Engineer: Let's start with the two chains and how they sit together. The target is a bacterial nitrate reductase, possibly just one domain of it, and the binder is a 65-residue minibinder.
Target, nitrate reductase: MLGLFKRQRPDVEAVRRVKALVAARFDVADQAAITVAELRCAEPGCPPVETVITVREADGRLRQWRIAKPIAEVEGAEVAGLGAES
Starting binder: SSALDEILDELAYIVSEYSRRESYRILRRLAKKGGLSKQETQIVLDIFYFKMEYVEKRAKKPKNQ

Predicted complex (target, then binder):
Amino acid sequence: MLGLFKRQRPDVEAVRRVKALVAARFDVADQAAITVAELRCAEPGCPPVETVITVREADGRLRQWRIAKPIAEVEGAEVAGLGAES
Amino acid sequence: SSALDEILDELAYIVSEYSRRESYRILRRLAKKGGLSKQETQIVLDIFYFKMEYVEKRAKKPKNQ
């Protein structure tokens, strides 16, 4: 029963790893909120799978990055290559 | 981990699995059950709307609201 609910969820440790990489790369404060979503798209204008990272700073400012890989494949190199928020 | 942290982790999953309307409903219900303050609820909603705008934009380029 529990396996059915986890079938669609990303690995918790992979999510935690991506959050830690982003926090270090962009000096995200402890009070900020970081979310990591794995999104799929069937349309030709978007990647078939994508990791979308959203940070909300304590002052309400929002930052977001996109990596055209599943969460499990995001590593330090992918995060290091991210530019400033756009 | 706090109720806010748990809901933020769930938000990422909810946004990937449900429509905008259903995701909003689920998140409001979770915020209420978790006893989130108005400020904490706003954090959840700010992130939700920001992610949903991207999700809707990347899949299509709609001219309708």
């Amino acid at each position: 029963m529990l396996g059915l609910f986890k079938r669609q969820r990303p690995d918790v440790e992979a999510v935690r790893r991506v959050k830690a990489l982003v926090a270090a790369r962009f000096d995200v404060a402890d009070q900020a909120a970081i979310t990591v979503a794995e999104l799929r798209c069937a349309e030709p204008g978007c990647p078939p799978v994508e990791t979308v990272i959203t940070v909300r700073e304590a002052d309400g400012r929002l930052r977001q990055w996109r990596i055209a890989k599943p969460i499990a494949e995001v590593e330090g190199a992918e995060v290091a290559g991210l530019g400033a928020e756009s | 981990s706090s109720a806010l942290d748990e809901i933020l982790d769930e938000l990422a999953y909810i946004v990937s699995e449900y429509s905008r309307r259903e995701s909003y409903r689920i998140l409001r219900r979770l915020a209420k059950k978790g006893g989130l303050s108005k400020q904490e609820t706003q954090i959840v909603l700010d992130i939700f709307y920001f992610k949903m705008e991207y999700v809707e934009k990347r899949a299509k380029k709609p001219k309708n609201q």

Analyst: Everything here is computational: a structure prediction model supplies the poses, and its interface score, not an assay, decides whether a mutation counts as helpful or harmful.

In the starting pose, binder helices 1 and 3 do the touching, mostly against target strands. On helix 3, I47 sits against target T35, T54 and R56, with F50 beside it on T54, L62 and Q64. K51 hydrogen-bonds to T35 and T54, Y54 covers L39, V52 and R66 and hydrogen-bonds to E50, and R58 pairs with E50. D46 forms a salt bridge with R56. On helix 1, L8 meets T35, A12 meets A37, and D9 and E10 pair with K19 and R9.

Engineer: The first variant combines I to T at position 47 with R to A at position 58. What do those residues do beforehand?

Analyst: I47 rests on target T35, T54 and R56. R58 lies on L39 and C46 and forms a salt bridge with E50. With both changed, predicted binding is strongly reduced, and the starting design stays the reference. The model settles on no reliable pose, so there are no new contacts to read. Both replacements are smaller, which probably leaves less surface to hold the target.

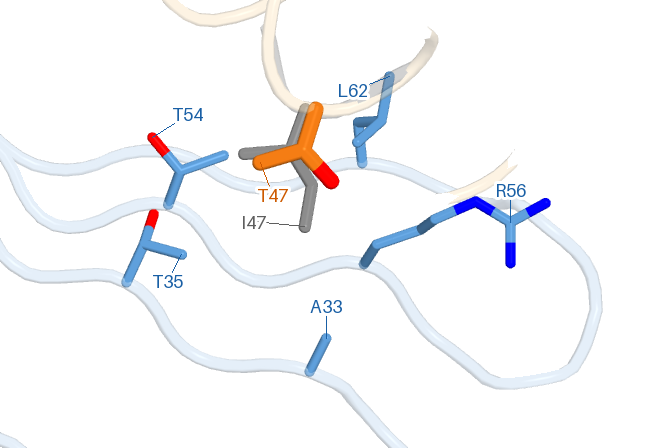
I47T laid onto the earlier pose, near target A33, T35, T54, R56 and L62; old side chain gray, new one orange, target residues blue. Only one of the repeated predictions is pictured each time, with dashes for its possible hydrogen bonds; a bond that most other predictions lack is treated as absent in the text.

Engineer: Next, I to L at position 14 in helix 1, with P to A at position 62 near the end of helix 3.

Analyst: Neither old residue has a steady contact with the target. The predicted effect is positive, and large, so both mutations are carried forward. L14 still touches nothing steadily, while A62 now rests on target E43 and C46, and the binder's Q65 reaches G45. Alanine suits a helix better than proline, which may help this end settle, but the pair was not separated.

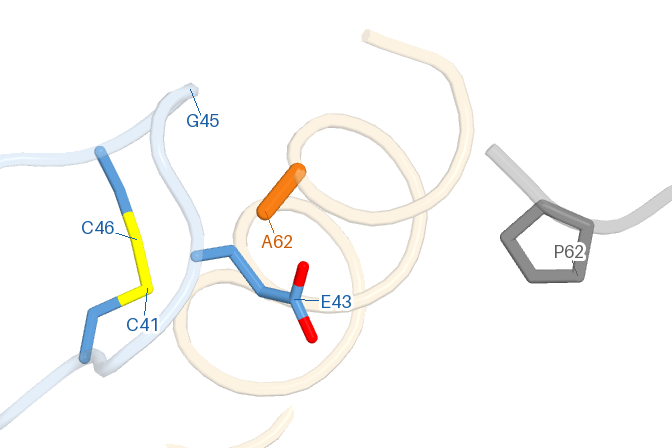
P62A, with the old binder laid onto the new pose, near target C41, E43, G45 and C46.

Engineer: On that background, Y to K at position 54 and Q to E at position 65?

Analyst: Y54 lies against target L39, E50, V52 and R66, with a hydrogen bond to E50; Q65 touches G45. This variant is predicted to be harmful, and the best design so far is kept. K54 only grazes Q64, E65 has no steady contact, and the pose shifts. Swapping an aromatic ring for a positive chain close to R66 is a plausible cost.

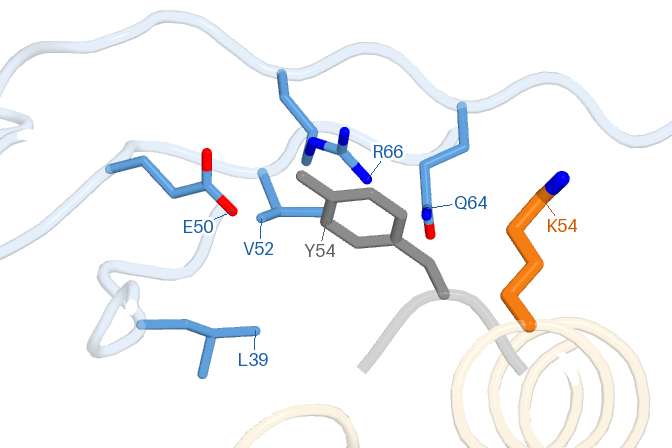
Y54K, near target L39, E50, V52, Q64 and R66.

Engineer: Position 54 again, now Y to R, together with R to Y at position 58.

Analyst: The old Y54 has the contacts just described, and R58 touches L39 and C46, hydrogen-bonds to the backbone of R40 and pairs with E50. Predicted binding is reduced, so neither mutation is kept. R54 moves to Q64 and Y58 to A42, and K51 loses hydrogen bonds as well. Both residues give up their contacts with E50, a likely part of the loss.

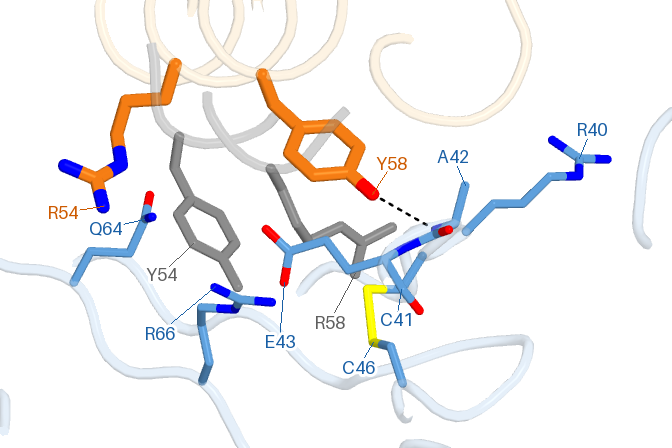
Y54R and R58Y, near target R40, C41, A42, E43, C46, Q64 and R66.

Engineer: Helix 1 now: S to A at position 16 and E to Q at position 17.

Analyst: S16 hydrogen-bonds to target R7, and E17 forms a salt bridge with the same arginine. Even so, predicted binding is unchanged, and the best design so far stands. A16 comes only marginally near E38 and L39, and Q17 near K6. Elsewhere, the binder's R58 and K61 gain salt bridges with E43, which may offset the lost charge pairing at R7.

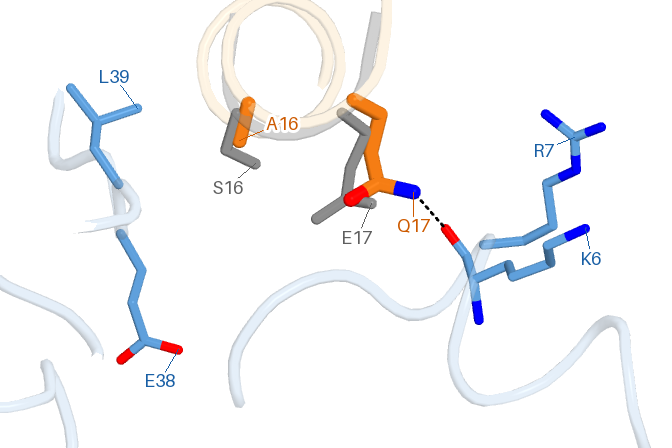
S16A and E17Q, near target K6, R7, E38 and L39.

Engineer: What about E to T at position 10 with Y to F at position 13?

Analyst: E10 pairs with target R9. Y13 rests on R7 and R9 and hydrogen-bonds to the backbone of R7. The predicted effect is negative, and the mutations are dropped. Neither T10 nor F13 keeps a steady contact. Losing a negative charge and a hydroxyl beside these arginines probably matters, though the shares can't be divided.

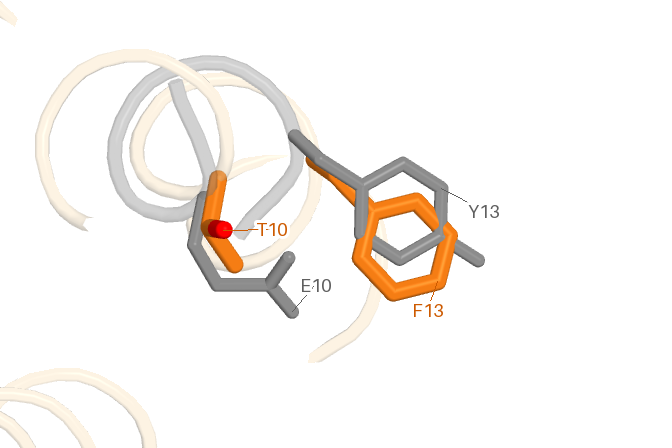
Y13F and E10T, with the old binder laid onto the new pose; no target residue lies close enough to be drawn.

Engineer: Then two neighbours on helix 3: I to Y at position 47 and F to I at position 50.

Analyst: I47 covers T35, T54 and R56; F50 covers T54, L62 and Q64. Together the changes are predicted to be strongly harmful, and the reference does not move. Y47 actually keeps its old contacts and adds L62, plus hydrogen bonds to the backbone of A33 and R56. I50 holds only L62, so the lost aromatic ring is one candidate cause. The contacts at Y47 don't explain the drop.

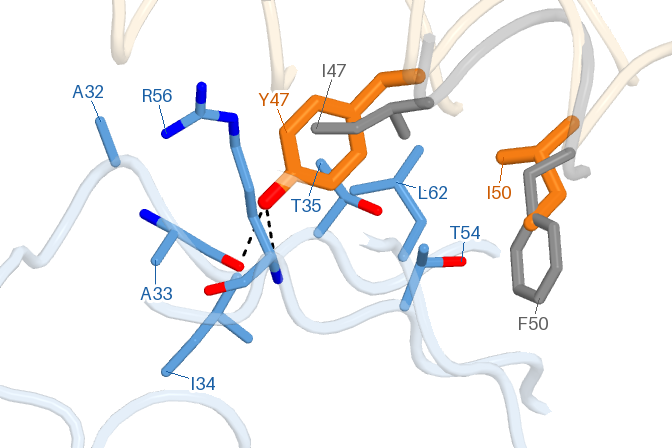
I47Y and F50I, near target A32, A33, I34, T35, T54, R56 and L62.

Engineer: Try A to R at position 12, with V to L at position 55.

Analyst: A12 sits on target A37, and V55 on L39. Predicted binding is reduced, and the best design so far remains. The pose differs: R12 pairs with E38 but also lies near the like-charged R40, and L55 hardly meets C41, E43 and C46. Fitting a long, charged chain where a small one sat may force that change.

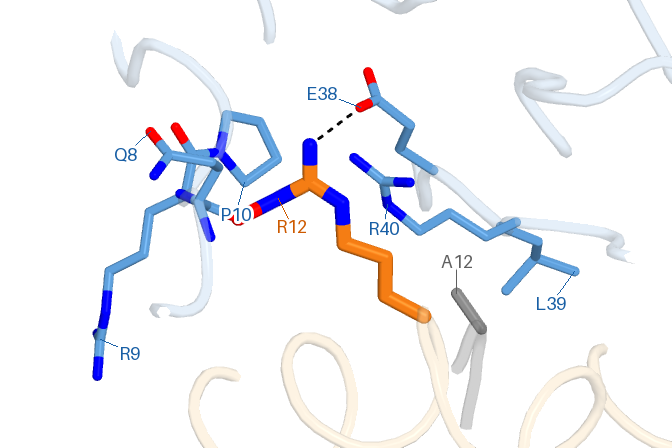
A12R, with the old binder laid onto the new pose, near target Q8, R9, P10, E38, L39 and R40.

Engineer: E to S at position 10, plus V to L at position 15?

Analyst: E10 has its salt bridge with R9, while V15 is only marginally near A37. The variant is predicted to be strongly harmful and is not adopted. S10 has no steady contact, and L15 just grazes L39. Serine carries no charge to pair with R9, a likely contributor, although V15L could also play a part.

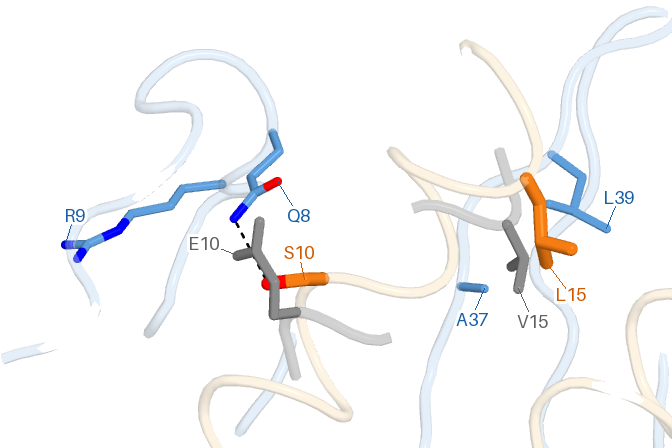
E10S and V15L, near target Q8, R9, A37 and L39.

Engineer: Two aromatic swaps: Y to F at position 18, in the loop after helix 1, and F to Y at position 50.

Analyst: Y18 touches target K6; F50 touches T54, L62 and Q64. The pair is predicted to be harmless, with no gain to carry forward. F18 loses K6, but Y50 keeps all three of the old F50 contacts and adds a hydrogen bond to E85. Keeping an aromatic ring at position 50 probably preserves that patch.

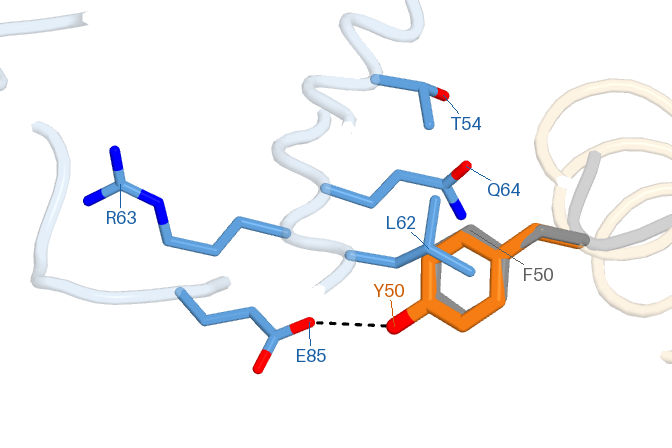
F50Y, near target T54, L62, R63, Q64 and E85.

Engineer: S to A at position 16 returns, this time with I to A at position 47.

Analyst: S16 hydrogen-bonds to R7, and I47 covers T35, T54 and R56. Predicted binding is strongly reduced, so the best design so far is unchanged. No dependable pose emerges. Since S16A was tolerated alongside E17Q, the smaller side chain at position 47 is the likelier culprit, though not a proven one.

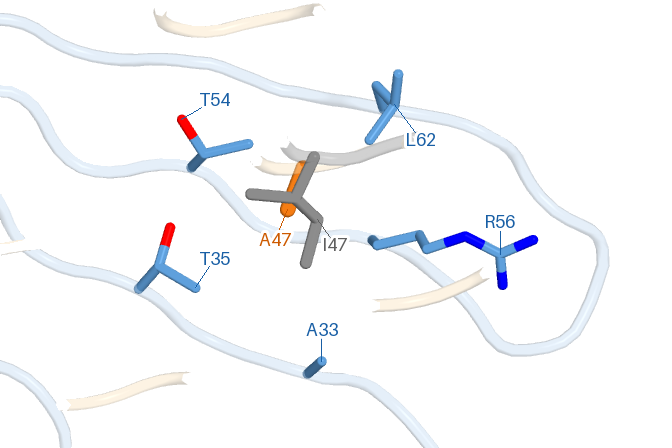
I47A, near target A33, T35, T54, R56 and L62.

Engineer: And Y to V at position 18 with D to V at position 46?

Analyst: Y18 rests on K6; D46 lies against R56 and forms a salt bridge with it. The predicted effect is strongly negative, and both mutations are left out. The model again gives no pose to trust. Valine cannot pair with R56, which may account for much of the loss.

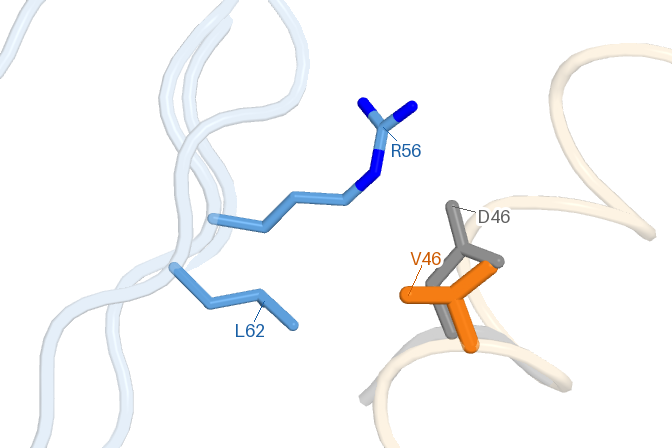
D46V, near target R56 and L62.

Engineer: Position 47 once more, I to W, with Q to P at position 65.

Analyst: I47 has its T35, T54 and R56 contacts, and Q65 touches G45. Together they are predicted to be strongly harmful, and the reference holds. With no reliable pose, the new contacts are unknown. Tryptophan may simply be too large for the space, but Q65P could contribute.

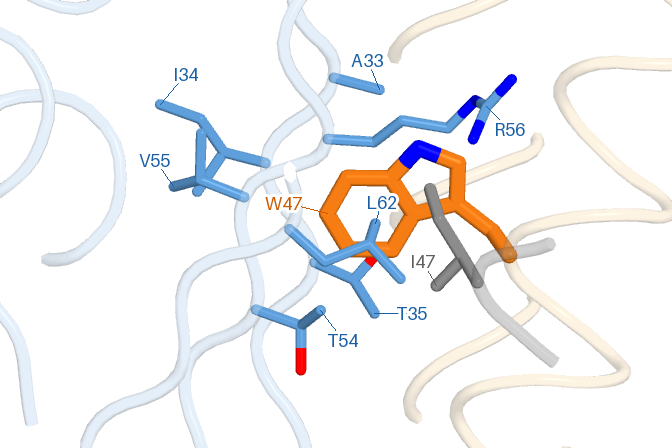
I47W, near target A33, I34, T35, T54, V55, R56 and L62.

Engineer: A milder change there, I to L at position 47, with R to F at position 58?

Analyst: I47 makes those same contacts, while R58 covers L39 and C46, bonds to the backbone of R40 and pairs with E50. Predicted binding is unchanged, so the existing design carries on. L47 keeps T54 and R56. F58 rests on L39, C41, P47 and E50, and that greasy contact may make up for the lost charge.

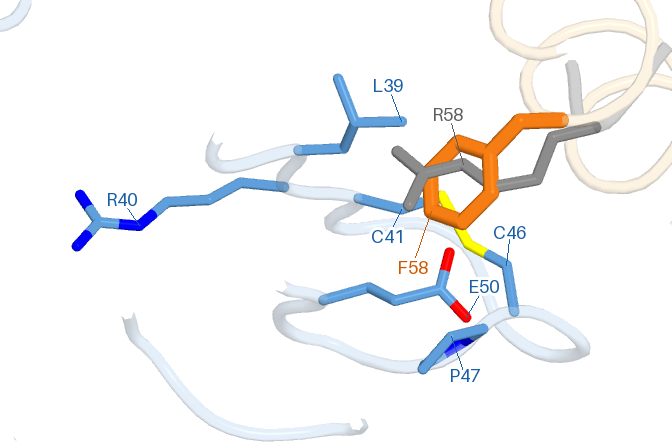
R58F, near target L39, R40, C41, C46, P47 and E50.

Engineer: Next, S to A at position 23 in helix 2 and K to Y at position 51 in helix 3.

Analyst: S23 touches nothing steadily. K51 rests on T54 and hydrogen-bonds to T35, T54 and the backbone of V52. Predicted binding is improved, plainly, and both mutations join the best design so far. Y51 still hydrogen-bonds to T35 and T54, and now covers T35, A37, V52 and T54. A ring that offers both a broad surface and a hydroxyl suits this mix of threonines and small greasy residues. A23 still has no contact, so K51Y is the likelier source, though it was not tested alone.

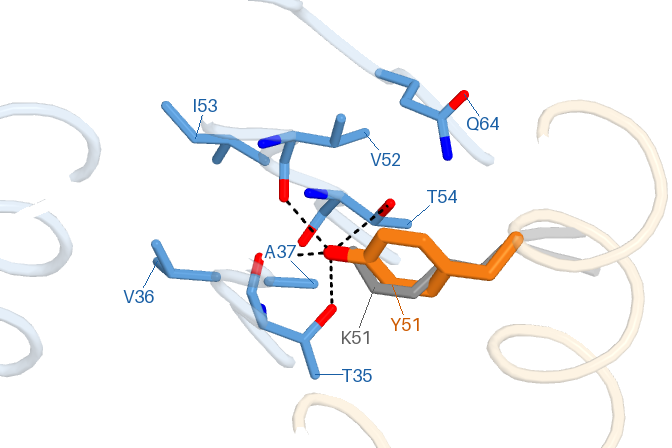
K51Y, near target T35, V36, A37, V52, I53, T54 and Q64.

Engineer: With Y51 in place, L to F at position 8 and E to V at position 10?

Analyst: L8 sits on T35, and E10 pairs with R9. The variant is predicted to be strongly harmful and is set aside. F8 still meets T35, V10 has no steady contact, and the pose shifts. The missing negative charge opposite R9 is a plausible factor, but the larger F8 can't be excluded.

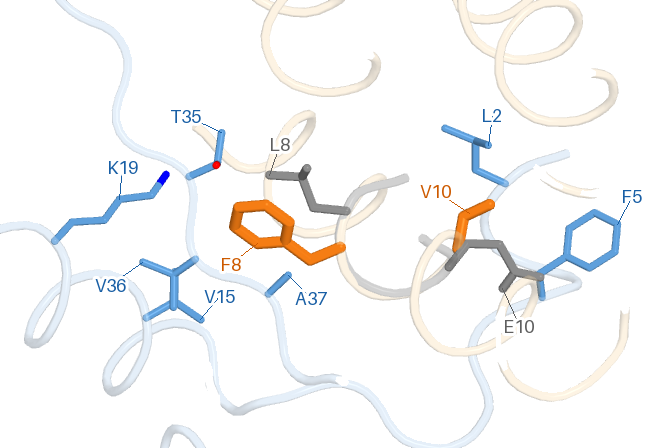
L8F and E10V, with the old binder laid onto the new pose, near target L2, F5, V15, K19, T35, V36 and A37.

Engineer: Y to Q at position 18, with F to I at position 50.

Analyst: Y18 is only marginally near K6. F50 now covers T54, L62, R63 and Q64. Predicted binding is strongly reduced, leaving the best design so far as it was. Both new residues lack steady contacts, and the pose shifts. Losing the ring at position 50 probably weighs more, given how little Y18 was touching.

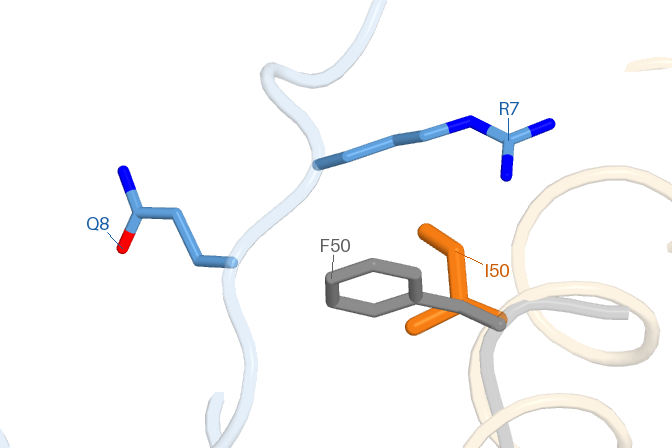
F50I, with the old binder laid onto the new pose, near target R7 and Q8.

Engineer: Y to Q at position 13 and R to W at position 58?

Analyst: Y13 touches R9 and hydrogen-bonds to the backbone of R7; R58 has its L39, C46, R40 and E50 contacts. The predicted effect is strongly negative, and neither mutation is kept. Q13 retains R9 but loses the R7 bond. W58 touches L39, R40, C41 and E50 without the salt bridge. These contacts don't clearly explain so large a drop.

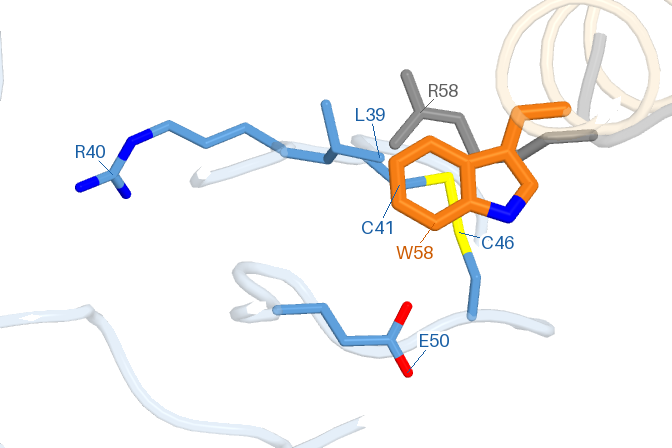
R58W, with the old binder laid onto the new pose, near target L39, R40, C41, C46 and E50.

Engineer: And E to T at position 10 with A to K at position 12?

Analyst: E10 pairs with R9, and A12 sits on A37. This is predicted to be strongly harmful, so the best design so far stays. No trustworthy pose results. The pair removes a negative charge and adds a positive one close to R9, which may be unfavourable.

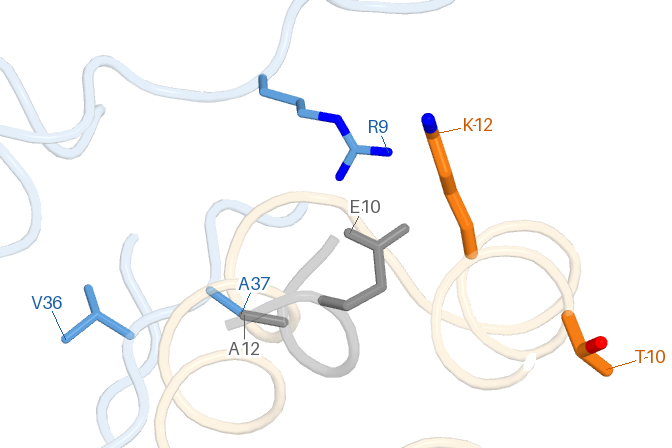
A12K and E10T, with the variant laid onto the earlier pose, near target R9, V36 and A37.

Engineer: So where does that leave the design?

Analyst: The overall best is the K51Y and S23A variant, which also carries I14L and P62A. Its predicted binding is far better than the starting design's.
Final binder: SSALDEILDELAYLVSEYSRREAYRILRRLAKKGGLSKQETQIVLDIFYFYMEYVEKRAKKAKNQ

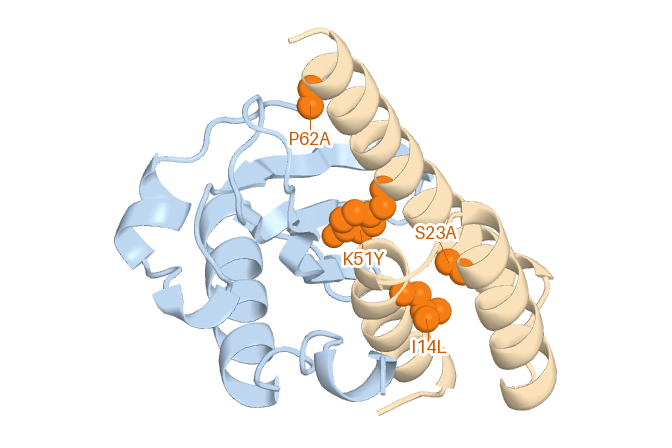
The whole final complex, target pale blue and binder pale orange, with the side chains that differ from the start as orange spheres.

Engineer: What does this target want from a binder?

Analyst: The predictions favor a helix 3 that covers the target's strands with well-sized side chains. Position 47 wants a mid-sized greasy residue: I is best supported and L is tolerated, while T, A, Y and W all came with large losses. Position 50 wants an aromatic: F or Y holds up, and I fails in both pairings. Position 51 favors Y over K, against T35, A37, V52 and T54.

Position 54 favors Y near E50 and R66; K and R both fare worse. At position 58, R is the safe choice and F is tolerated, but A, Y and W sit in losing variants.

Charge matters too. Keep D46 opposite R56 and E10 opposite R9: every variant lacking either one is predicted to be worse. Keep position 12 small, since R and K both coincide with losses, and keep Y13 beside R7 and R9. Near position 62, A appears to suit the helix end better than P.

Avoid shrinking or overfilling position 47, removing the ring at position 50, or adding positive charge at positions 12 and 54. Most of these lessons come from paired mutations, so testing them singly is the natural next check.